# Substitutions in a minibinder against a RimJ/RimL N-acetyltransferase

The target is a RimJ/RimL family protein N-acetyltransferase from Pseudomonadota.

Target sequence: MPHDIEFVPYDDTFLSLSWGWLNDPEIKALTMTPDFSRAAQASWYDSLPGRGDYLIWGVMYASRPVGVCGLKGIADGTGEYWGYIGDKTCWGKGVGGRMVGFIEDQARALGLGGIWLRVWDGNSRARGLYEKLGYRLDRHADDVVLLKKPLH

Starting binder sequence: MTIEELFAIEDDEEFLAELVRYYEDYKRRHHHSLPDRMAIIQLEQAIVEFERARRAARAGSAHDRRERRRYERHLRALLRRARREAARRAAQ

Modelled complex:
């Protein structure tokens, strides 16, 4: 059966869902997400229009909101990939690879020469995915692995 | 047309038509730098969100009307930033 994935603007639906997603202990650990308050989340959301170095999308899978992805720290020909799948029923179904691919397409359209990312050392699924997609070790400090990929 | 003139348009259909024209003109004139290409992506997203929020607010709750106003403020902020970025580069 076909599995449709769509990348849509990040809105209040995703804001609301991401509270629960990023407060799930498993997701929080895998994404290295610090504790945050409702007020901090709202302030972050309100700040998005002022960010000229930041792009964010909501991820839809089978017509349901399932995750978030984007680029941050966009400057000097590079950007940092970030993303997560909040709906755990969608893990292991290739959604993560589609998210990275979409963001790489956006980075190429922006004219970026490369993408980098940070991943928790213990997040073996994400590390395996990124390595398969051509991301290579740049730096390993403590429990954080920095990977990067040049774009052509 | 100034950004103030654009947002003074009361008719939603007219506003969206002028907004799309403004966005297309921006894209045509200002696509050579990373900040401009960023602004293009962000404006496109914001226009889509505003259109959706506008439709929801017509028959929707107080929440939907608050969200429509929020997306309008978001779009205005993006347009002003895009305009400032373009003006700065034109002066270089």
């Amino acid at each position: 059966m076909p599995h449709d994935i769509e990348f849509v603007p990040y809105d209040d639906t995703f804001l609301s869902l991401s509270w629960g997603w990023l407060n799930d202990p498993e997701i929080k650990a895998l994404t290295m997400t610090p504790d945050f308050s409702r007020a901090a989340q709202a302030s972050w959301y309100d700040s998005l229009p002022g960010r000229g170095d930041y792009l964010i999308w909501g991820v839809m899978y089978a017509s349901r909101p399932v995750g978030v992805c984007g680029l941050k720290g966009i400057a000097d020909g590079t950007g940092e990939y970030w993303g997560y799948i909040g709906d755990k029923t969608c893990w292991g179904k290739g959604v993560g690879g589609r998210m990275v691919g979409f963001i790489e397409d956006q980075a190429r359209a922006l004219g970026l020469g490369g993408i980098w990312l940070r991943v928790w050392d213990g997040n073996s699924r994400a590390r395996g995915l990124y390595e398969k997609l051509g991301y290579r070790l740049d730096r390993h400090a403590d429990d954080v692995v920095l990977l990067k990929k040049p774009l052509h | 047309m100034t950004i103030e003139e654009l947002f003074a348009i009361e008719d939603d259909e007219e506003f969206l038509a002028e907004l799309v024209r403004y966005y297309e003109d921006y894209k045509r004139r200002h696509h050579h730098s990373l900040p401009d290409r960023m602004a293009i992506i962000q404006l496109e997203q914001a226009i889509v969100e505003f259109e959706r929020a506008r439709r929801a607010a017509r028959a929707g709750s107080a929440h939907d009307r608050r969200e429509r106003r929020r997306y309008e403020r978001h779009l205005r902020a993006l347009l002003r930033r895009a305009r400032r970025e373009a003006a700065r580069r034109a002066a270089q």

Every structure and binding outcome described here is computed, not measured.

## E49R

The E49R change greatly helps predicted binding. On binder helix 3, E49 lies against target P9, close to the like charge of target D11. Arginine instead contacts D11 and hydrogen-bonds to the target's Y10 backbone, while binder H74 gains contacts with target Y45 and D46. Relief of charge repulsion probably contributes. This candidate becomes the running best.

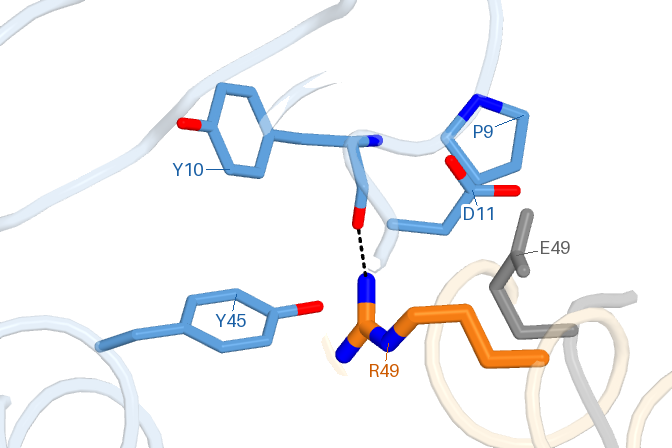
E49R near target P9, Y10, D11 and Y45, with the old side chain gray, the new one orange and target residues blue. Dashes in these pictures mark polar contacts in a single prediction; the text follows the consensus of the predictions, so the two can differ.

## R49A/H74R

According to the structural model, R49A/H74R decreases binding. Alanine touches target P9 but gives up the Y10 and D11 contacts. On helix 4, R74 trades histidine's hydrogen bond to target D46 for one to the target's Y45 backbone, and binder Y71 loses its bond to target D12. Neither substitution can be blamed alone, and the pair is dropped.

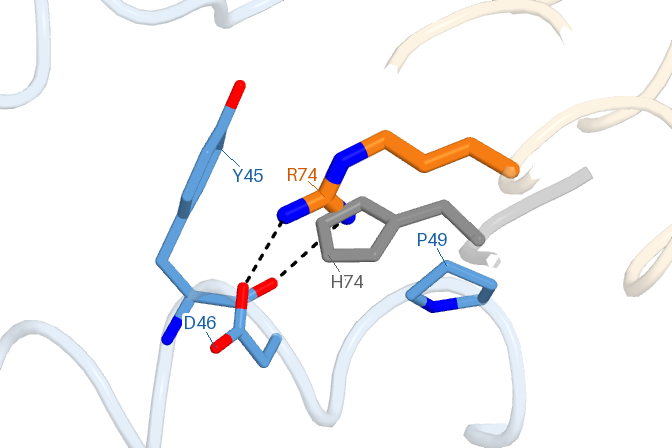
H74R beside target Y45, D46 and P49.

## A57G/H74R

Of the running best and the A57G/H74R variant, the better predicted binder is the variant. Binder position 57, in a loop, makes no lasting target contact before or after. R74 now hydrogen-bonds to the backbone of target L48, R51 and Y54, plausibly because its long side chain can reach several carbonyls. The glycine's share is unknown, and both substitutions carry forward.

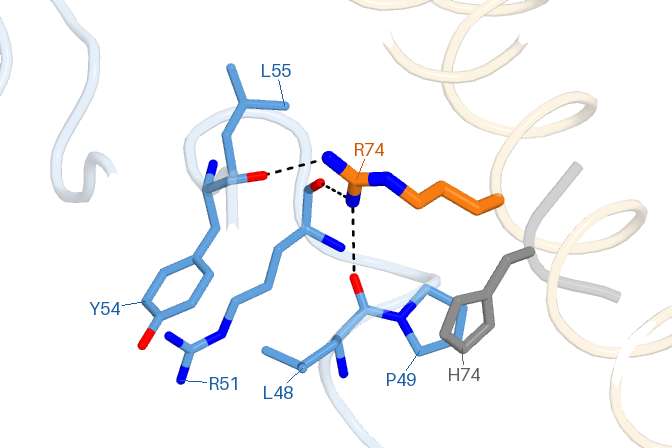
H74R near target L48, P49, R51, Y54 and L55, with the old binder laid onto the new pose.

## M38Q/Q45Y

Following M38Q/Q45Y, predicted binding is sharply reduced. Both positions are on helix 3, where M38 rests on target L55, I74 and L110, and Q45 hydrogen-bonds to the target's I56 backbone. The variant has no reliable placement, so its contacts cannot be read. Polar glutamine may suit the hydrophobic patch poorly. The running best stays.

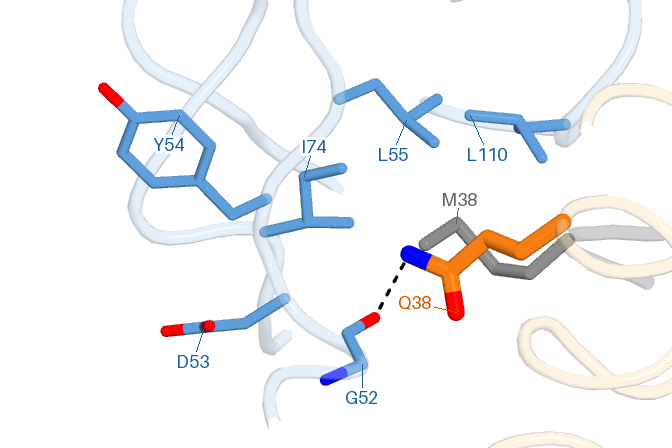
M38Q near target G52, D53, Y54, L55, I74 and L110.

## Q45Y

If the binder is given Q45Y alone, it is predicted to bind worse. Tyrosine keeps glutamine's packing against target P9 and W57 but loses the I56 backbone bond, suggesting that the amide matters more than bulk. It is dropped. The milder loss here implies that M38Q adds to the previous candidate's decline.

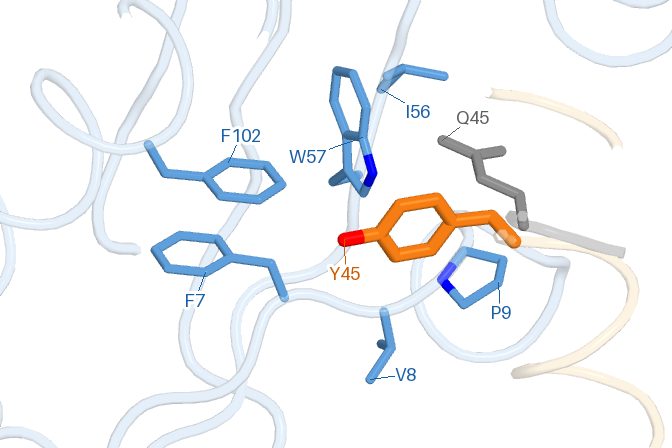
Q45Y among target F7, V8, P9, I56, W57 and F102.

## I41L/Y71V

The I41L/Y71V change severely hurts predicted binding. I41, on helix 3, sits against target L55, W57 and L110, while Y71, on helix 4, only grazes target P9. The variant cannot be placed with confidence. Both replacements are hydrophobic, so shape may be at fault, though at which position is unclear. Neither is kept.

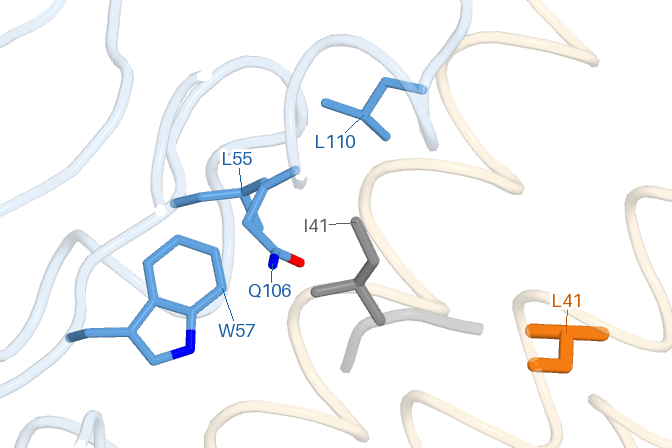
I41L near target L55, W57, Q106 and L110, with the variant laid onto the earlier design's pose.

## H63D/R73Y

According to the structural model, H63D/R73Y leaves binding essentially unaffected. On helix 4, aspartate replaces histidine's hydrogen bond to target D12 with a nearby like charge, while tyrosine leans on target P49 as arginine does. The contacts do not explain why the repulsion is tolerated. The running best stands.

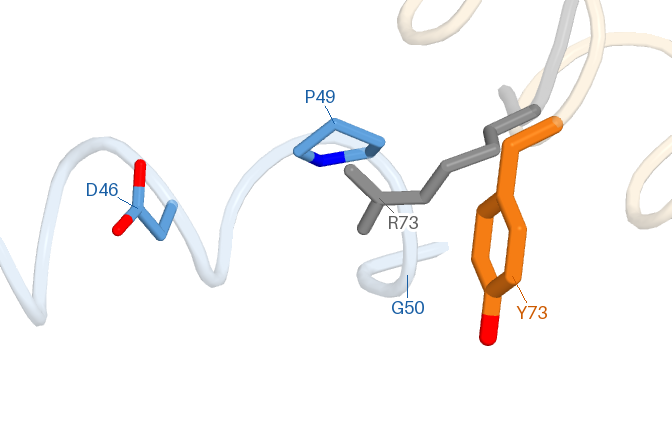
R73Y beside target D46, P49 and G50.

## R66Q/R74Q

Of the running best and the R66Q/R74Q variant, neither is clearly the better predicted binder. Position 66, on helix 4, has no stable target contact either way. Q74 keeps its contact with target P49 but loses arginine's backbone bonds, while binder R81 gains one to target G50. The R74 bonds therefore seem dispensable here. The pair is set aside.

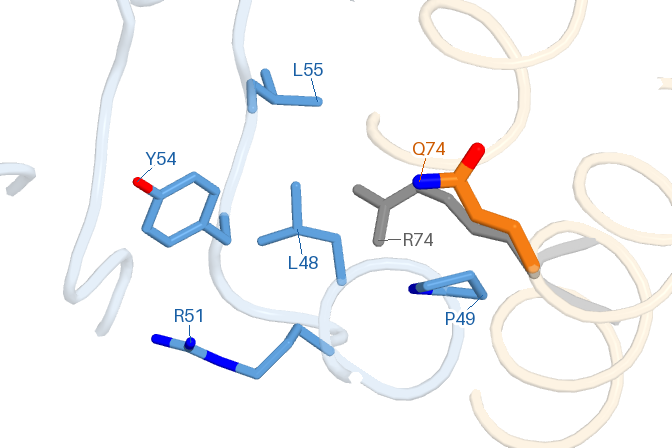
R74Q near target L48, P49, R51, Y54 and L55.

## R49L/R74S

Following R49L/R74S, predicted binding is greatly reduced. The pair removes one arginine resting on target P9 and another bonded to the target backbone at L48, R51 and Y54, and no dependable pose emerges. Serine may be too short to cover target P49 as glutamine does, but the leucine could also be responsible. Both are dropped.

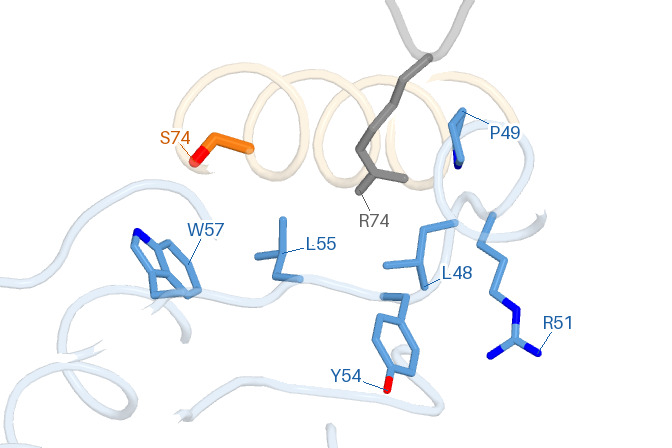
R74S near target L48, P49, R51, Y54, L55 and W57, with the variant laid onto the earlier design's pose.

## R49A/E67M

If the binder is given R49A/E67M, it is predicted to bind better. R49 now only packs against target P9, which alanine also does. On helix 4, methionine removes a negative charge near target D12 and lies against D11, and binder R52 gains a salt bridge to target E6. Reduced repulsion is a plausible cause, though neither substitution is isolated. This becomes the running best.

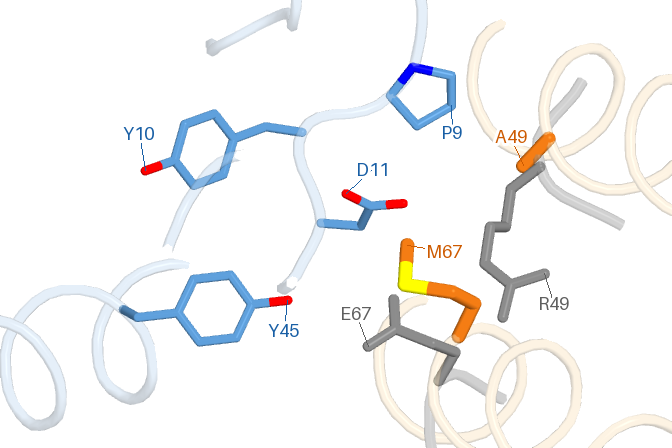
E67M and R49A near target P9, Y10, D11 and Y45.

## R70Q/Y71M

The R70Q/Y71M change badly hurts predicted binding. On helix 4, R70 hydrogen-bonds to the target's Y45 backbone and packs against Y45 and P49, whereas glutamine merely brushes P49. Methionine loses Y71's contact with target P9. The binder shifts and L34 leaves target I74 and A75, so the original pair may help set its orientation. The candidate is discarded.

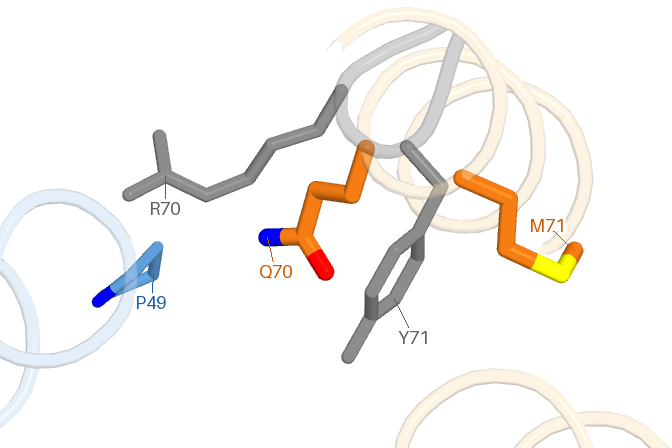
R70Q and Y71M near target P49, with the old binder laid onto the new pose.

## L34A

According to the structural model, L34A decreases binding. Leucine on helix 3 covers target I74, A75 and L110, while alanine makes no sustained contact. Binder M38 also loses touch with target I74. This hydrophobic patch appears to need the larger side chain, and leucine stays.

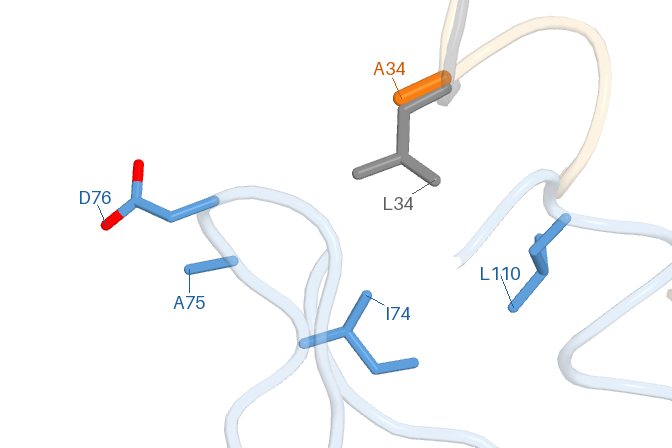
L34A beside target I74, A75, D76 and L110.

## R74K/A77H

Between the running best and the R74K/A77H variant, predicted binding favors neither. Lysine retains the packing on target P49 but not arginine's backbone bonds. Further along helix 4, histidine hydrogen-bonds to the backbone of target G50, which alanine scarcely reaches. Gain and loss may cancel, and the running best is unchanged.

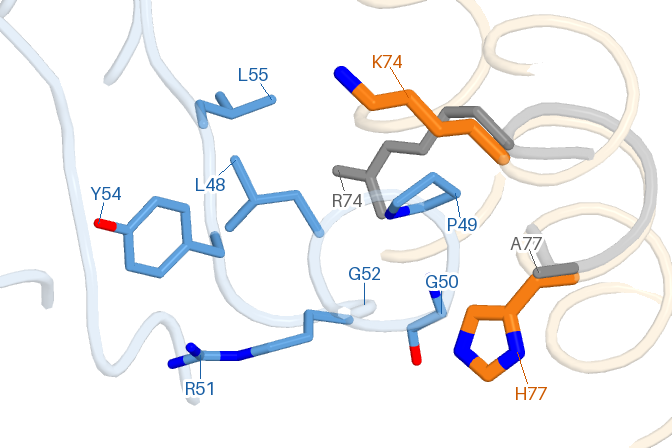
R74K and A77H near target L48, P49, G50, R51, G52, Y54 and L55.

## I41M/Y71L

Following I41M/Y71L, predicted binding is much reduced. Methionine meets the same target residues as isoleucine, L55, W57 and L110. Leucine loses Y71's contact with target P9, and binder H63 and M67 lose interactions with target D11. Every candidate replacing Y71 fares much worse, which hints that its ring matters, although each carries a second substitution. Neither change is kept.

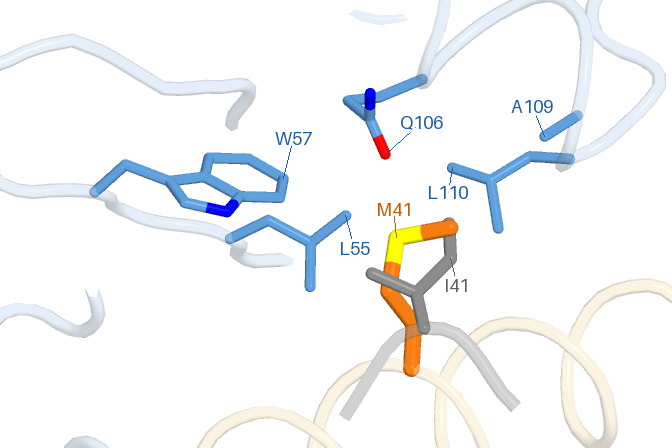
I41M among target L55, W57, Q106, A109 and L110.

## A49W/R52N

If the binder is given A49W/R52N, it is expected to bind about the same. Tryptophan extends alanine's contact with target P9 to D11. Nearby on helix 3, asparagine gives up R52's salt bridge to target E6 and its packing on V8. The added surface may offset that loss. The running best holds.

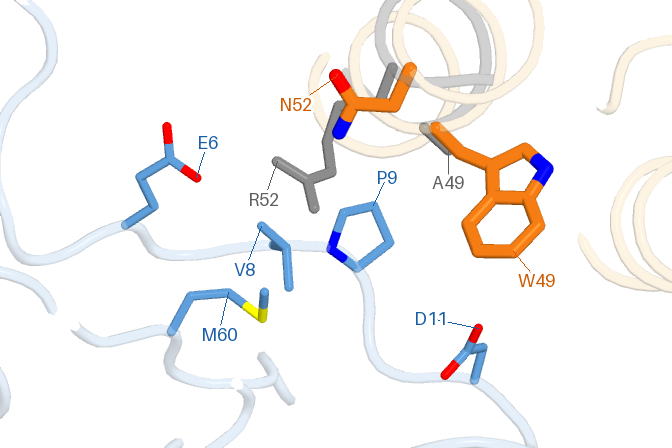
A49W and R52N near target E6, V8, P9, D11 and M60.

## R66Q

The R66Q change is neutral for predicted binding. In the running best, R66 now forms a salt bridge with target D12, which glutamine hardly touches. The bridge appears to add little, perhaps because water competes for both charges. The substitution is not adopted.

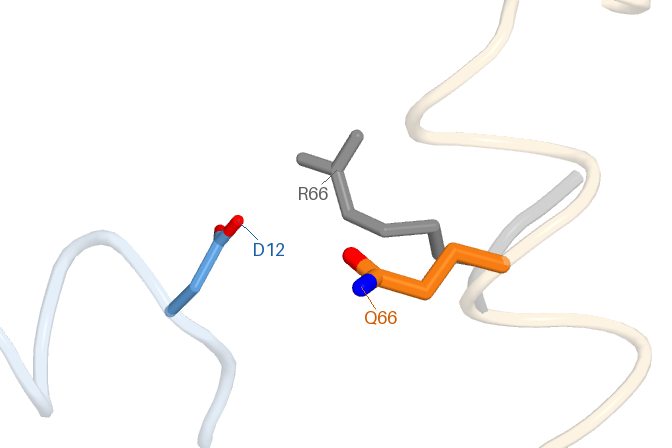
R66Q beside target D12.

## Q45D/R74M

According to the structural model, Q45D/R74M greatly decreases binding. Aspartate hydrogen-bonds to target W57 but loses the I56 backbone bond, possibly because it lacks glutamine's amide donor. Methionine keeps the contact with target P49 but none of arginine's backbone bonds. The effects cannot be separated, and both substitutions are dropped.

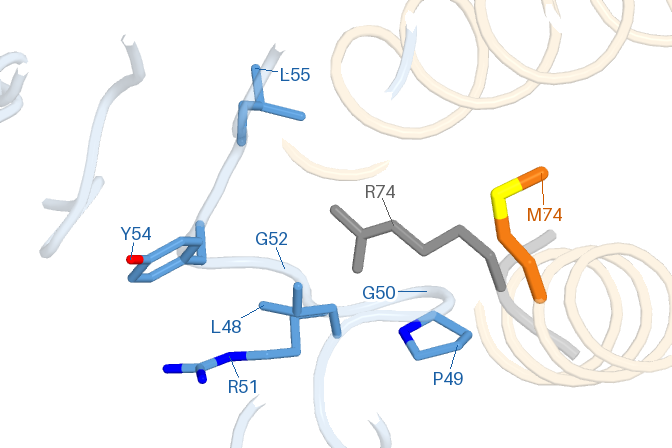
R74M near target L48, P49, G50, R51, G52, Y54 and L55.

## The final design

The best design overall carries E49A, A57G, E67M and H74R, with position 49 passing through arginine on the way. It is predicted to bind far better than the start, with a confidently modelled interface.

Final binder sequence: MTIEELFAIEDDEEFLAELVRYYEDYKRRHHHSLPDRMAIIQLEQAIVAFERARRAGRAGSAHDRRMRRRYERRLRALLRRARREAARRAAQ

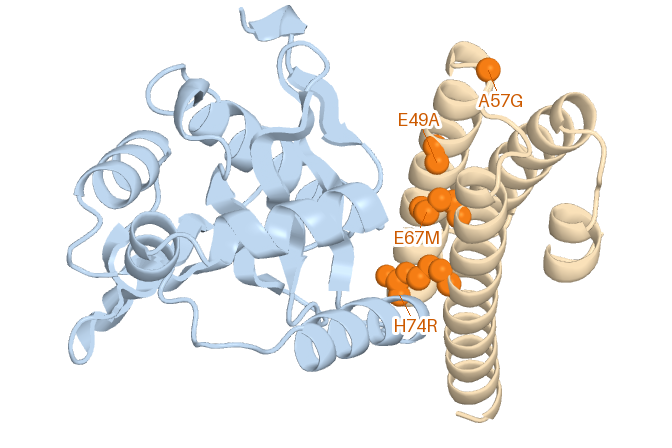
The final complex, with the target pale blue, the binder pale orange and side chains that differ from the start as orange spheres.

## What this target wants from a binder

On binder helix 3, the predictions favor hydrophobic L34, M38 and I41 over the patch formed by target L55, W57, I74 and L110, and glutamine at 45 to bond with the target's I56 backbone. Single substitutions support L34 and Q45, while the case for M38 and I41 rests on pairs.

On helix 4, they favor keeping R70 against target Y45 and P49, and Y71 against P9. Binder position 74 seems to suit a long polar side chain: arginine reaches the target backbone, and glutamine and lysine are tolerated in the pairs tried. Serine and methionine there appear only in much poorer candidates.

Near target D11 and D12, the predictions favor avoiding glutamate at binder position 49 and probably 67, although aspartate at 63 is tolerated alongside R73Y. Position 49 can hold arginine, alanine or tryptophan, depending on the accompanying substitutions, and the salt bridges from binder R52 and R66 appear optional. The predictions weigh against changes that thin the hydrophobic contact, break the Q45 backbone bond or replace Y71.